# Nanobody design against pyrimidine/purine nucleoside phosphorylase

The target was pyrimidine/purine nucleoside phosphorylase.

Target sequence: MLAHKTYFEGKVQSVGFERNGRRATVGVVDAGEFHFGTEAAERMTVVSGELWAKLPGESAWRAFPAGTTFEVPAKSGFDVKASVPAAYLCEFL

Starting nanobody (VHH), numbered sequentially along the chain: EVQLVESGGGVVQPGGSLRLSCAASGFTFSNYVMSWVRQAPGKGPEWVSAILPSSLTGYYADSVKGRFTISRDNSKNTLYLQMNSLRPEDTALYYCAKDYGPHRPPGFEISSQGTLVTVSS

Modelled complex:
Amino acid sequence: MLAHKTYFEGKVQSVGFERNGRRATVGVVDAGEFHFGTEAAERMTVVSGELWAKLPGESAWRAFPAGTTFEVPAKSGFDVKASVPAAYLCEFL
Amino acid sequence: EVQLVESGGGVVQPGGSLRLSCAASGFTFSNYVMSWVRQAPGKGPEWVSAILPSSLTGYYADSVKGRFTISRDNSKNTLYLQMNSLRPEDTALYYCAKDYGPHRPPGFEISSQGTLVTVSS
């Protein structure tokens, strides 16, 4: 069953699913700044638009346009921002 | 062990103010979104507000926007909620929560006692 969730006044929305025993979500981030916490390590792939992320241990924002991927360690988190809506795939590792 | 202890609730007249506190321990407070959730008698939980760990940007439910202000002090591992212009419908048990945002682990929920806010004439 697909699981729809909303966060941050509806500015982040996602649909969770499982395939081949692996959990994943596809989500959209509206314009704004947000924070995603991690329990499992995650691989984030930007599908449409552009996300900026401040990754653990980094002091600067990095741009991730559509087609790029970044990973985040377990038990950590990252800041994210977008100037226009952007879509992502998150895979839980 | 994650521990969250709420305080600052009480009985107040409509239009009054209260400031809630939440003392946190057992995790790296400054790495997480923190949220306030409330549960009115006979109702399910309602998300009230969340605050980002670094930028300290706050987000609010429509029902409280303009009246409540979320804040945090990362050096003291403490979350706050300033509640102004209180209304009878704000009567509820208020809980703080460690918030993973969109990637909350399955089956995850930290229980606490909460702090009771009663708004009545």

All structures and binding outcomes described here were computed rather than measured.

## 1. Positions 31 and 53

Threonine in place of Asn31, together with serine in place of Pro53, was predicted to weaken binding greatly relative to the starting design. Both original residues had met the target's His35, Asn31 through a backbone hydrogen bond and Pro53 through packing. The mutant could not be placed reliably on the target, and neither mutation could be blamed alone. The starting sequence remained the working design.

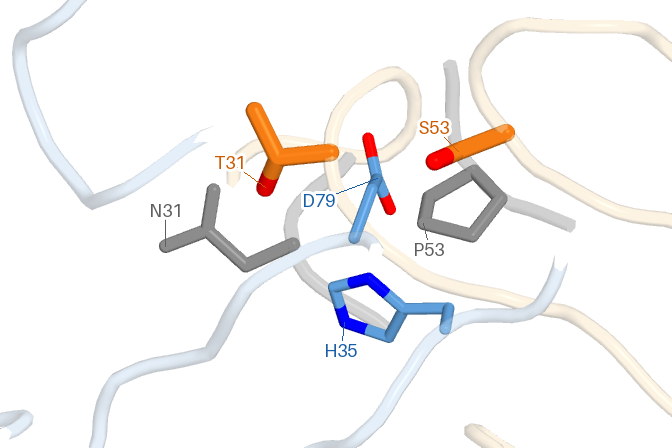
Thr31 and Ser53 in place of Asn31 and Pro53, with old side chains gray, new ones orange, and target residues His35 and Asp79 blue. Here and below, any dashes link polar atoms that lie close in one sampled model; the text goes by what most predictions agree on, which may be fewer bonds.

## 2. Position 100

Phenylalanine in place of Tyr100 was predicted to be neutral and was not kept. Tyrosine had packed against target residues Gly37, Thr38 and Glu39 and hydrogen-bonded to Glu39. Phenylalanine, which lacks the hydroxyl, retained only the bond between its backbone and that of Gly37, suggesting that the other contacts added little.

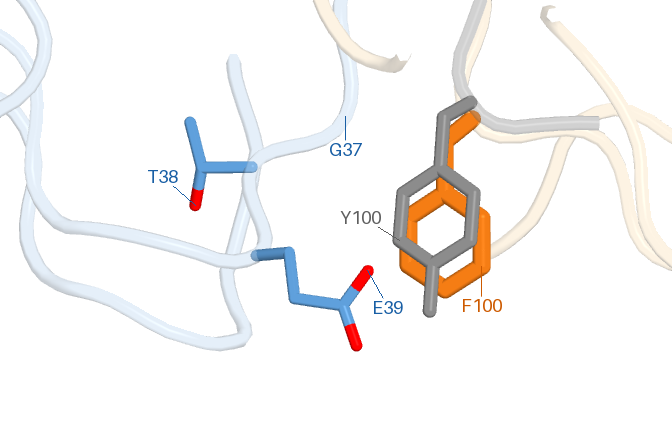
Phenylalanine in place of Tyr100, beside target residues Gly37, Thr38 and Glu39.

## 3. Position 59

With leucine in place of Tyr59, the nanobody was predicted to bind worse. Tyrosine had rested against the target's Phe8, Glu9, Lys11 and Phe34 and hydrogen-bonded to the backbone of Glu33, whereas leucine reached only the phenylalanines. The binder's Val33 and Leu52 also lost their packing against Phe8. This partly polar patch probably suited a long aromatic side chain with a hydroxyl at its tip, and Tyr59 stayed.

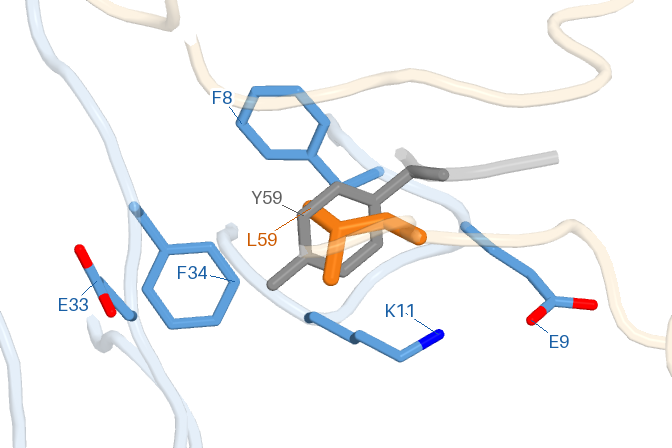
Leucine in place of Tyr59, with target residues Phe8, Glu9, Lys11, Glu33 and Phe34.

## 4. Position 106

Lysine in place of Pro106 left predicted binding about the same. Proline had packed against the target's Arg23, while lysine only grazed the target's Lys5. The binder's Pro105 gained a backbone hydrogen bond to Lys5, which may have offset the lost packing. The mutation was not carried forward.

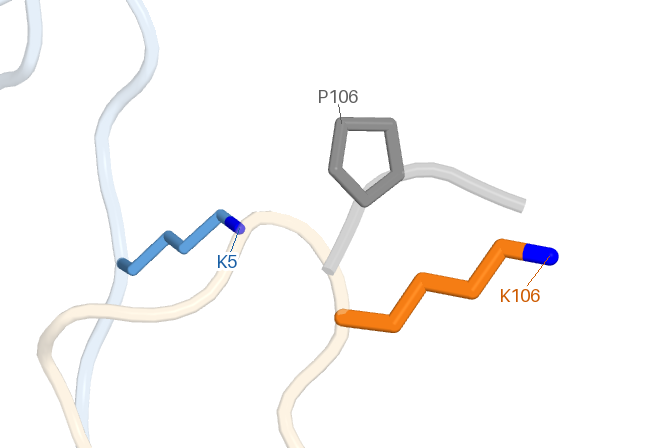
Lysine in place of Pro106 near target Lys5, with the old binder superimposed on the new pose.

## 5. Positions 54 and 59

A mutant with histidine in place of Ser54 and asparagine in place of Tyr59 scored far below the working design and was dropped. Ser54 had only brushed the target's Asp79, whereas Tyr59 had covered the patch around the target's Phe8 and Phe34. No dependable model of the complex emerged. Losing the tyrosine was a plausible cause, given the leucine result, but the histidine may also have contributed.

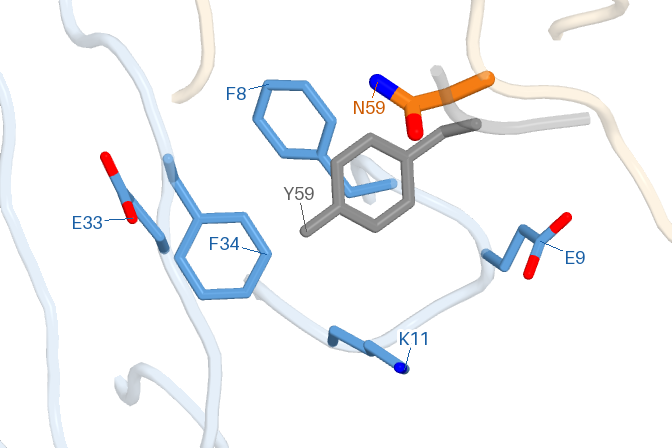
Asparagine in place of Tyr59, with target residues Phe8, Glu9, Lys11, Glu33 and Phe34.

## 6. Position 104

Tyrosine in place of Arg104 was predicted to strengthen binding. The arginine, in the nanobody's third binding loop (CDR3), had made no consistent contact with the target. Tyrosine packed against the target's Glu39 and hydrogen-bonded to its backbone, while the binder's His103 gained a backbone hydrogen bond to the target's Arg23. A ring with a polar tip apparently put an idle position to use. This mutant became the working design.

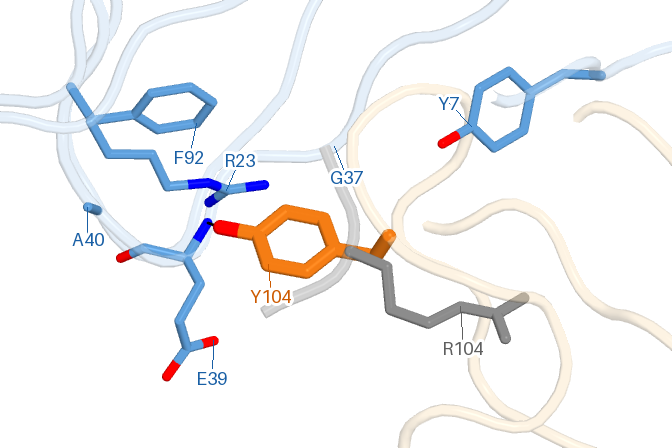
Tyrosine in place of Arg104, among target residues Tyr7, Arg23, Gly37, Glu39, Ala40 and Phe92.

## 7. Position 103

Isoleucine in place of His103 was predicted to be harmful. Histidine had nestled against the target's Phe36, Cys90 and Phe92 while hydrogen-bonding to Glu42 and Tyr88. Isoleucine kept only the Phe92 contact, and the binder's Tyr104 traded its hold on the target's Glu39 for other contacts. The site seemed to favor a flat ring with polar atoms over a branched hydrocarbon, and histidine was retained.

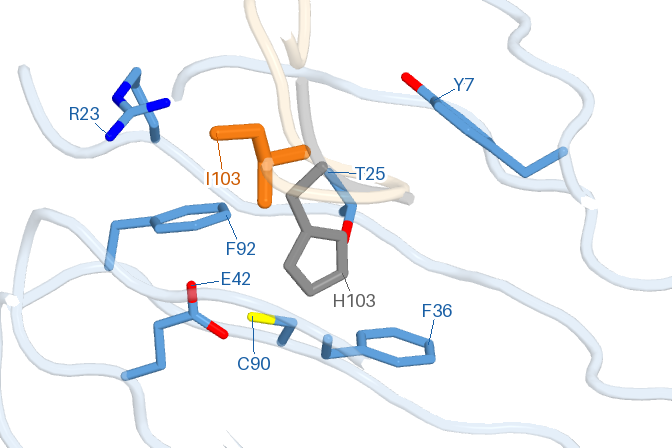
Isoleucine in place of His103, with target residues including Phe36, Glu42, Cys90 and Phe92.

## 8. Position 105

Glutamate in place of Pro105 scored about level with the working design and was not adopted. Proline had lightly touched the target's Lys5, whereas glutamate packed against it and formed a salt bridge. The binder's Tyr104 gained contacts too. These additions brought no clear predicted benefit, perhaps because pairing charges often barely repays the cost of taking them out of water.

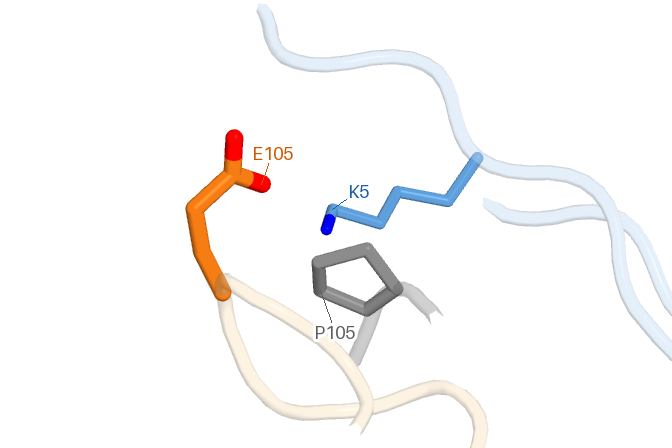
Glutamate in place of Pro105 near target Lys5, with the old binder superimposed on the new pose.

## 9. Position 101

Leucine in place of Gly101 was predicted to be strongly deleterious. Glycine had made only glancing contact with the target's Tyr7 and His35, yet the mutant had no convincing bound arrangement. There may have been no room for leucine, or the loop may have needed backbone angles that glycine adopts most easily. Gly101 was kept.

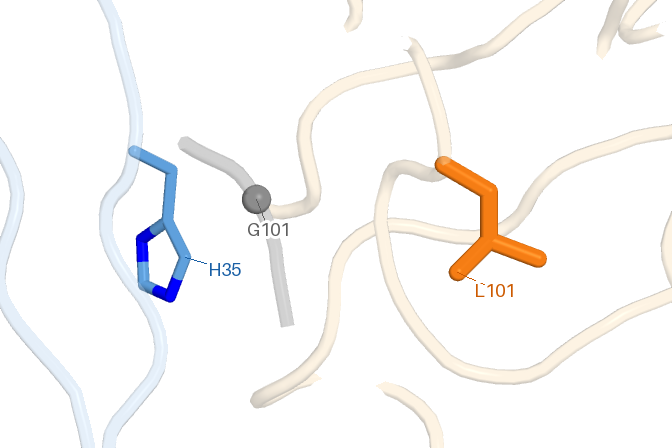
Leucine in place of Gly101 near target His35, with the mutant superimposed on the earlier design's pose.

## 10. Positions 59 and 100

Combining glutamate in place of Tyr59 with valine in place of Tyr100 was predicted to weaken binding, and neither was kept. Glu59 gave up the tyrosine's contacts and put a negative charge near the target's Glu9, which lost its backbone hydrogen bond with the binder's Tyr60 and its salt bridge with the binder's Lys65. Val100 lost the hydrogen bond to the target's Glu39 but preserved the packing and the backbone bond to Gly37. Repulsion at position 59 seemed the likelier cause, though neither mutation was tested alone.

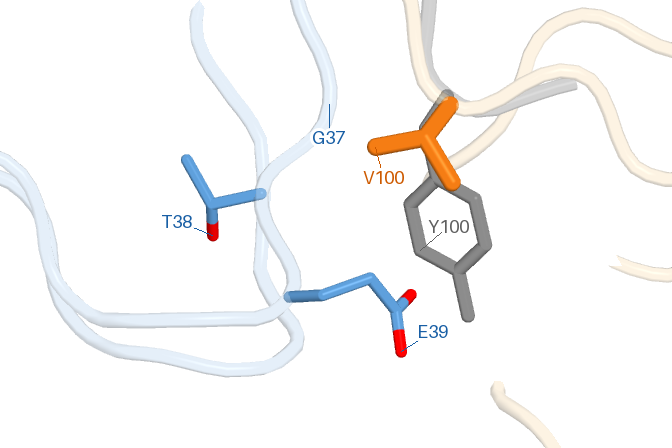
Valine in place of Tyr100, beside target residues Gly37, Thr38 and Glu39.

## 11. Position 102

The mutant with leucine in place of Pro102 was predicted to bind far worse and was discarded. Proline had sat among the target's Tyr7, Phe8, Val12 and Phe36, with a backbone hydrogen bond to Tyr7. With leucine, the nanobody's placement became uncertain. Hydrophobicity alone was apparently insufficient, and proline's compact ring probably both fitted the site and held the loop in shape.

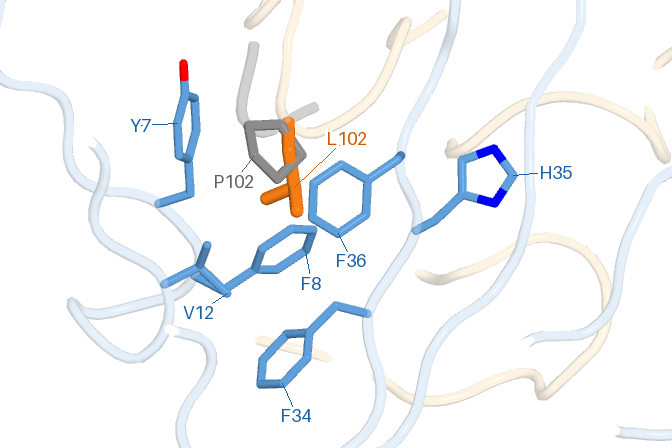
Leucine in place of Pro102, among target residues Tyr7, Phe8, Val12, Phe34, His35 and Phe36.

## 12. Position 55

Aspartate in place of Ser55 was predicted to weaken binding sharply. Serine had just reached the target's Glu33, so aspartate would have brought two negative charges close together. Repulsion was a reasonable explanation, although the mutant gave no reliable complex in which to check it. The serine stayed.

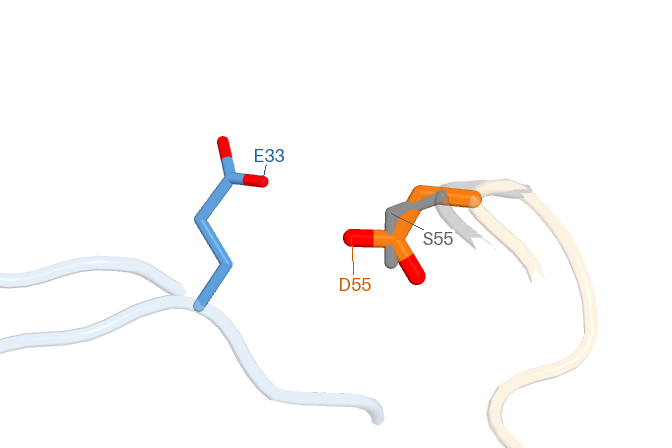
Aspartate in place of Ser55, near target Glu33.

## 13. Positions 105 and 108

With glutamate in place of Pro105 and glycine in place of Phe108, the nanobody was predicted to bind far better. Position 105 only skimmed the target's Lys5 before and after, and neither residue at 108 made a lasting target contact. Elsewhere, the binder's His103 gained hydrogen bonds to the target's Tyr7 and Thr25. Tyr7 also gained packing from the binder's Pro106 but lost its bond with Pro102.

Glu105 alone had been neutral, so the gain appeared to depend on Gly108, by itself or together with the glutamate. Direct contacts did not explain it, but glycine may have let the loop settle differently. Both mutations entered the working design.

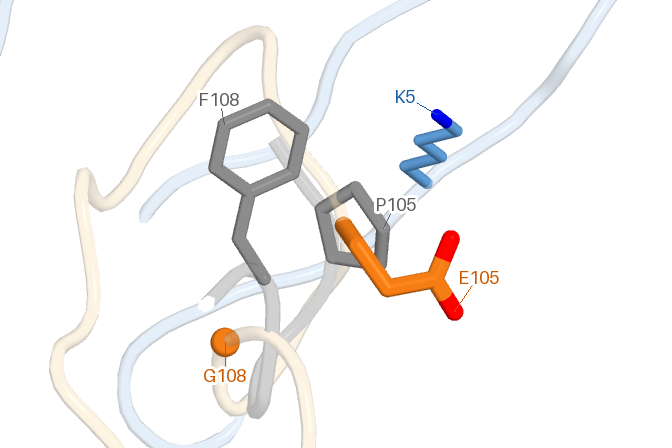
Glutamate in place of Pro105 and glycine in place of Phe108, with target Lys5.

## 14. Position 53

Valine in place of Pro53 scored below the working design and was set aside. Both residues packed against the target's His35. The binder gained a hydrogen bond from Ser54 to the target's Asp79 and a salt bridge from Glu105 to the target's Lys5, but Tyr59 lost its bond to the target's Glu33 backbone. Proline's rigidity may have helped to position this stretch of the binder.

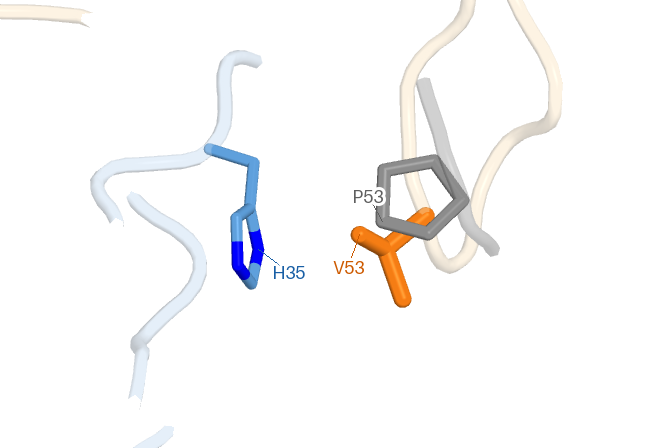
Valine in place of Pro53, beside target His35.

## 15. Position 100

Leucine in place of Tyr100 was predicted to be beneficial and joined the working design. It kept the backbone-to-backbone bond with the target's Gly37 and the packing against Glu39, while giving up the hydrogen bond to Glu39. As with phenylalanine, the hydroxyl appeared dispensable. The contacts did not show why leucine did better.

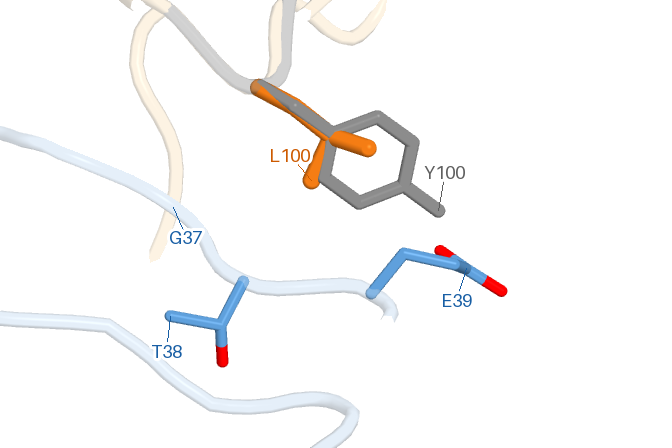
Leucine in place of Tyr100, beside target residues Gly37, Thr38 and Glu39.

## 16. Position 103

Tryptophan in place of His103 was predicted to be very harmful and was rejected. The larger ring kept histidine's packing partners and added the target's Glu42 and Met44. However, the hydrogen bonds to the target's Glu42 and Tyr88 disappeared, as did the backbone bonds to Tyr7 and Arg23. Together with the isoleucine result, this suggested that histidine's size and polar bonds mattered more than extra packing.

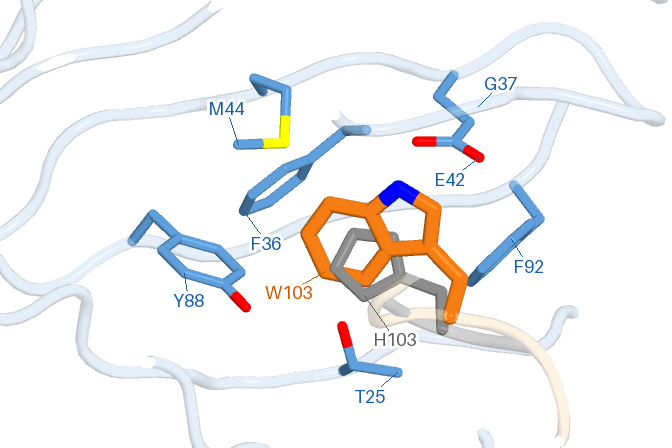
Tryptophan in place of His103, with target residues including Phe36, Glu42, Met44, Tyr88 and Phe92.

## The final design and what the target favored

The best design carried Leu100, Tyr104, Glu105 and Gly108. It was predicted to bind far better than the starting nanobody, with a confidently modelled interface.

Final sequence: EVQLVESGGGVVQPGGSLRLSCAASGFTFSNYVMSWVRQAPGKGPEWVSAILPSSLTGYYADSVKGRFTISRDNSKNTLYLQMNSLRPEDTALYYCAKDLGPHYEPGGEISSQGTLVTVSS

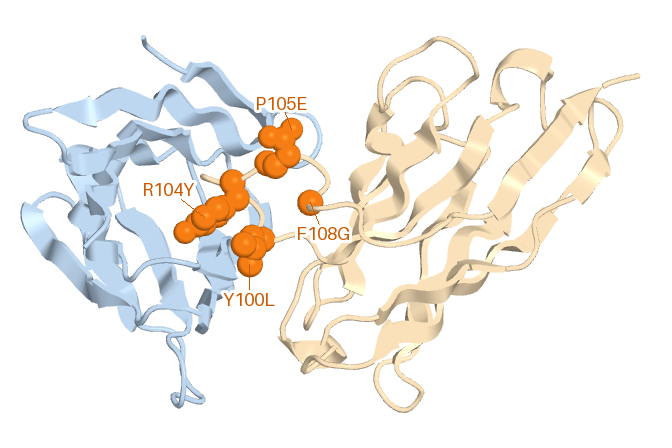
The whole final complex, with the target pale blue, the binder pale orange and side chains that differ from the start as orange spheres.

The predictions favored a binder that engaged two neighboring patches. At the first, binder residues Val33, Leu52, Pro53 and Tyr59 covered the target's Phe8, Phe34 and His35, supported by Asn31's backbone bond to His35 and by Tyr60 and Lys65 holding the target's Glu9. A rigid proline was preferred at 53, and a hydroxyl-bearing ring at 59.

At the second, CDR3 did best with glycine at 101, a compact proline at 102, and histidine at 103, where a largely hydrophobic site also offered hydrogen bonds to the target's Glu42 and Tyr88. Leucine at 100 and tyrosine at 104 suited the surface around the target's Glu39, with the backbone bond to Gly37 preserved. Glycine at 108 was favored alongside Glu105, although it made no steady contact itself.

The predictions argued against leucine at 101 or 102, a nonpolar or oversized residue at 103, and acidic side chains near the target's Glu33 and probably Glu9. They did not reward added contacts that came at the expense of the hydrogen bonds made by the binder's Tyr59 or His103.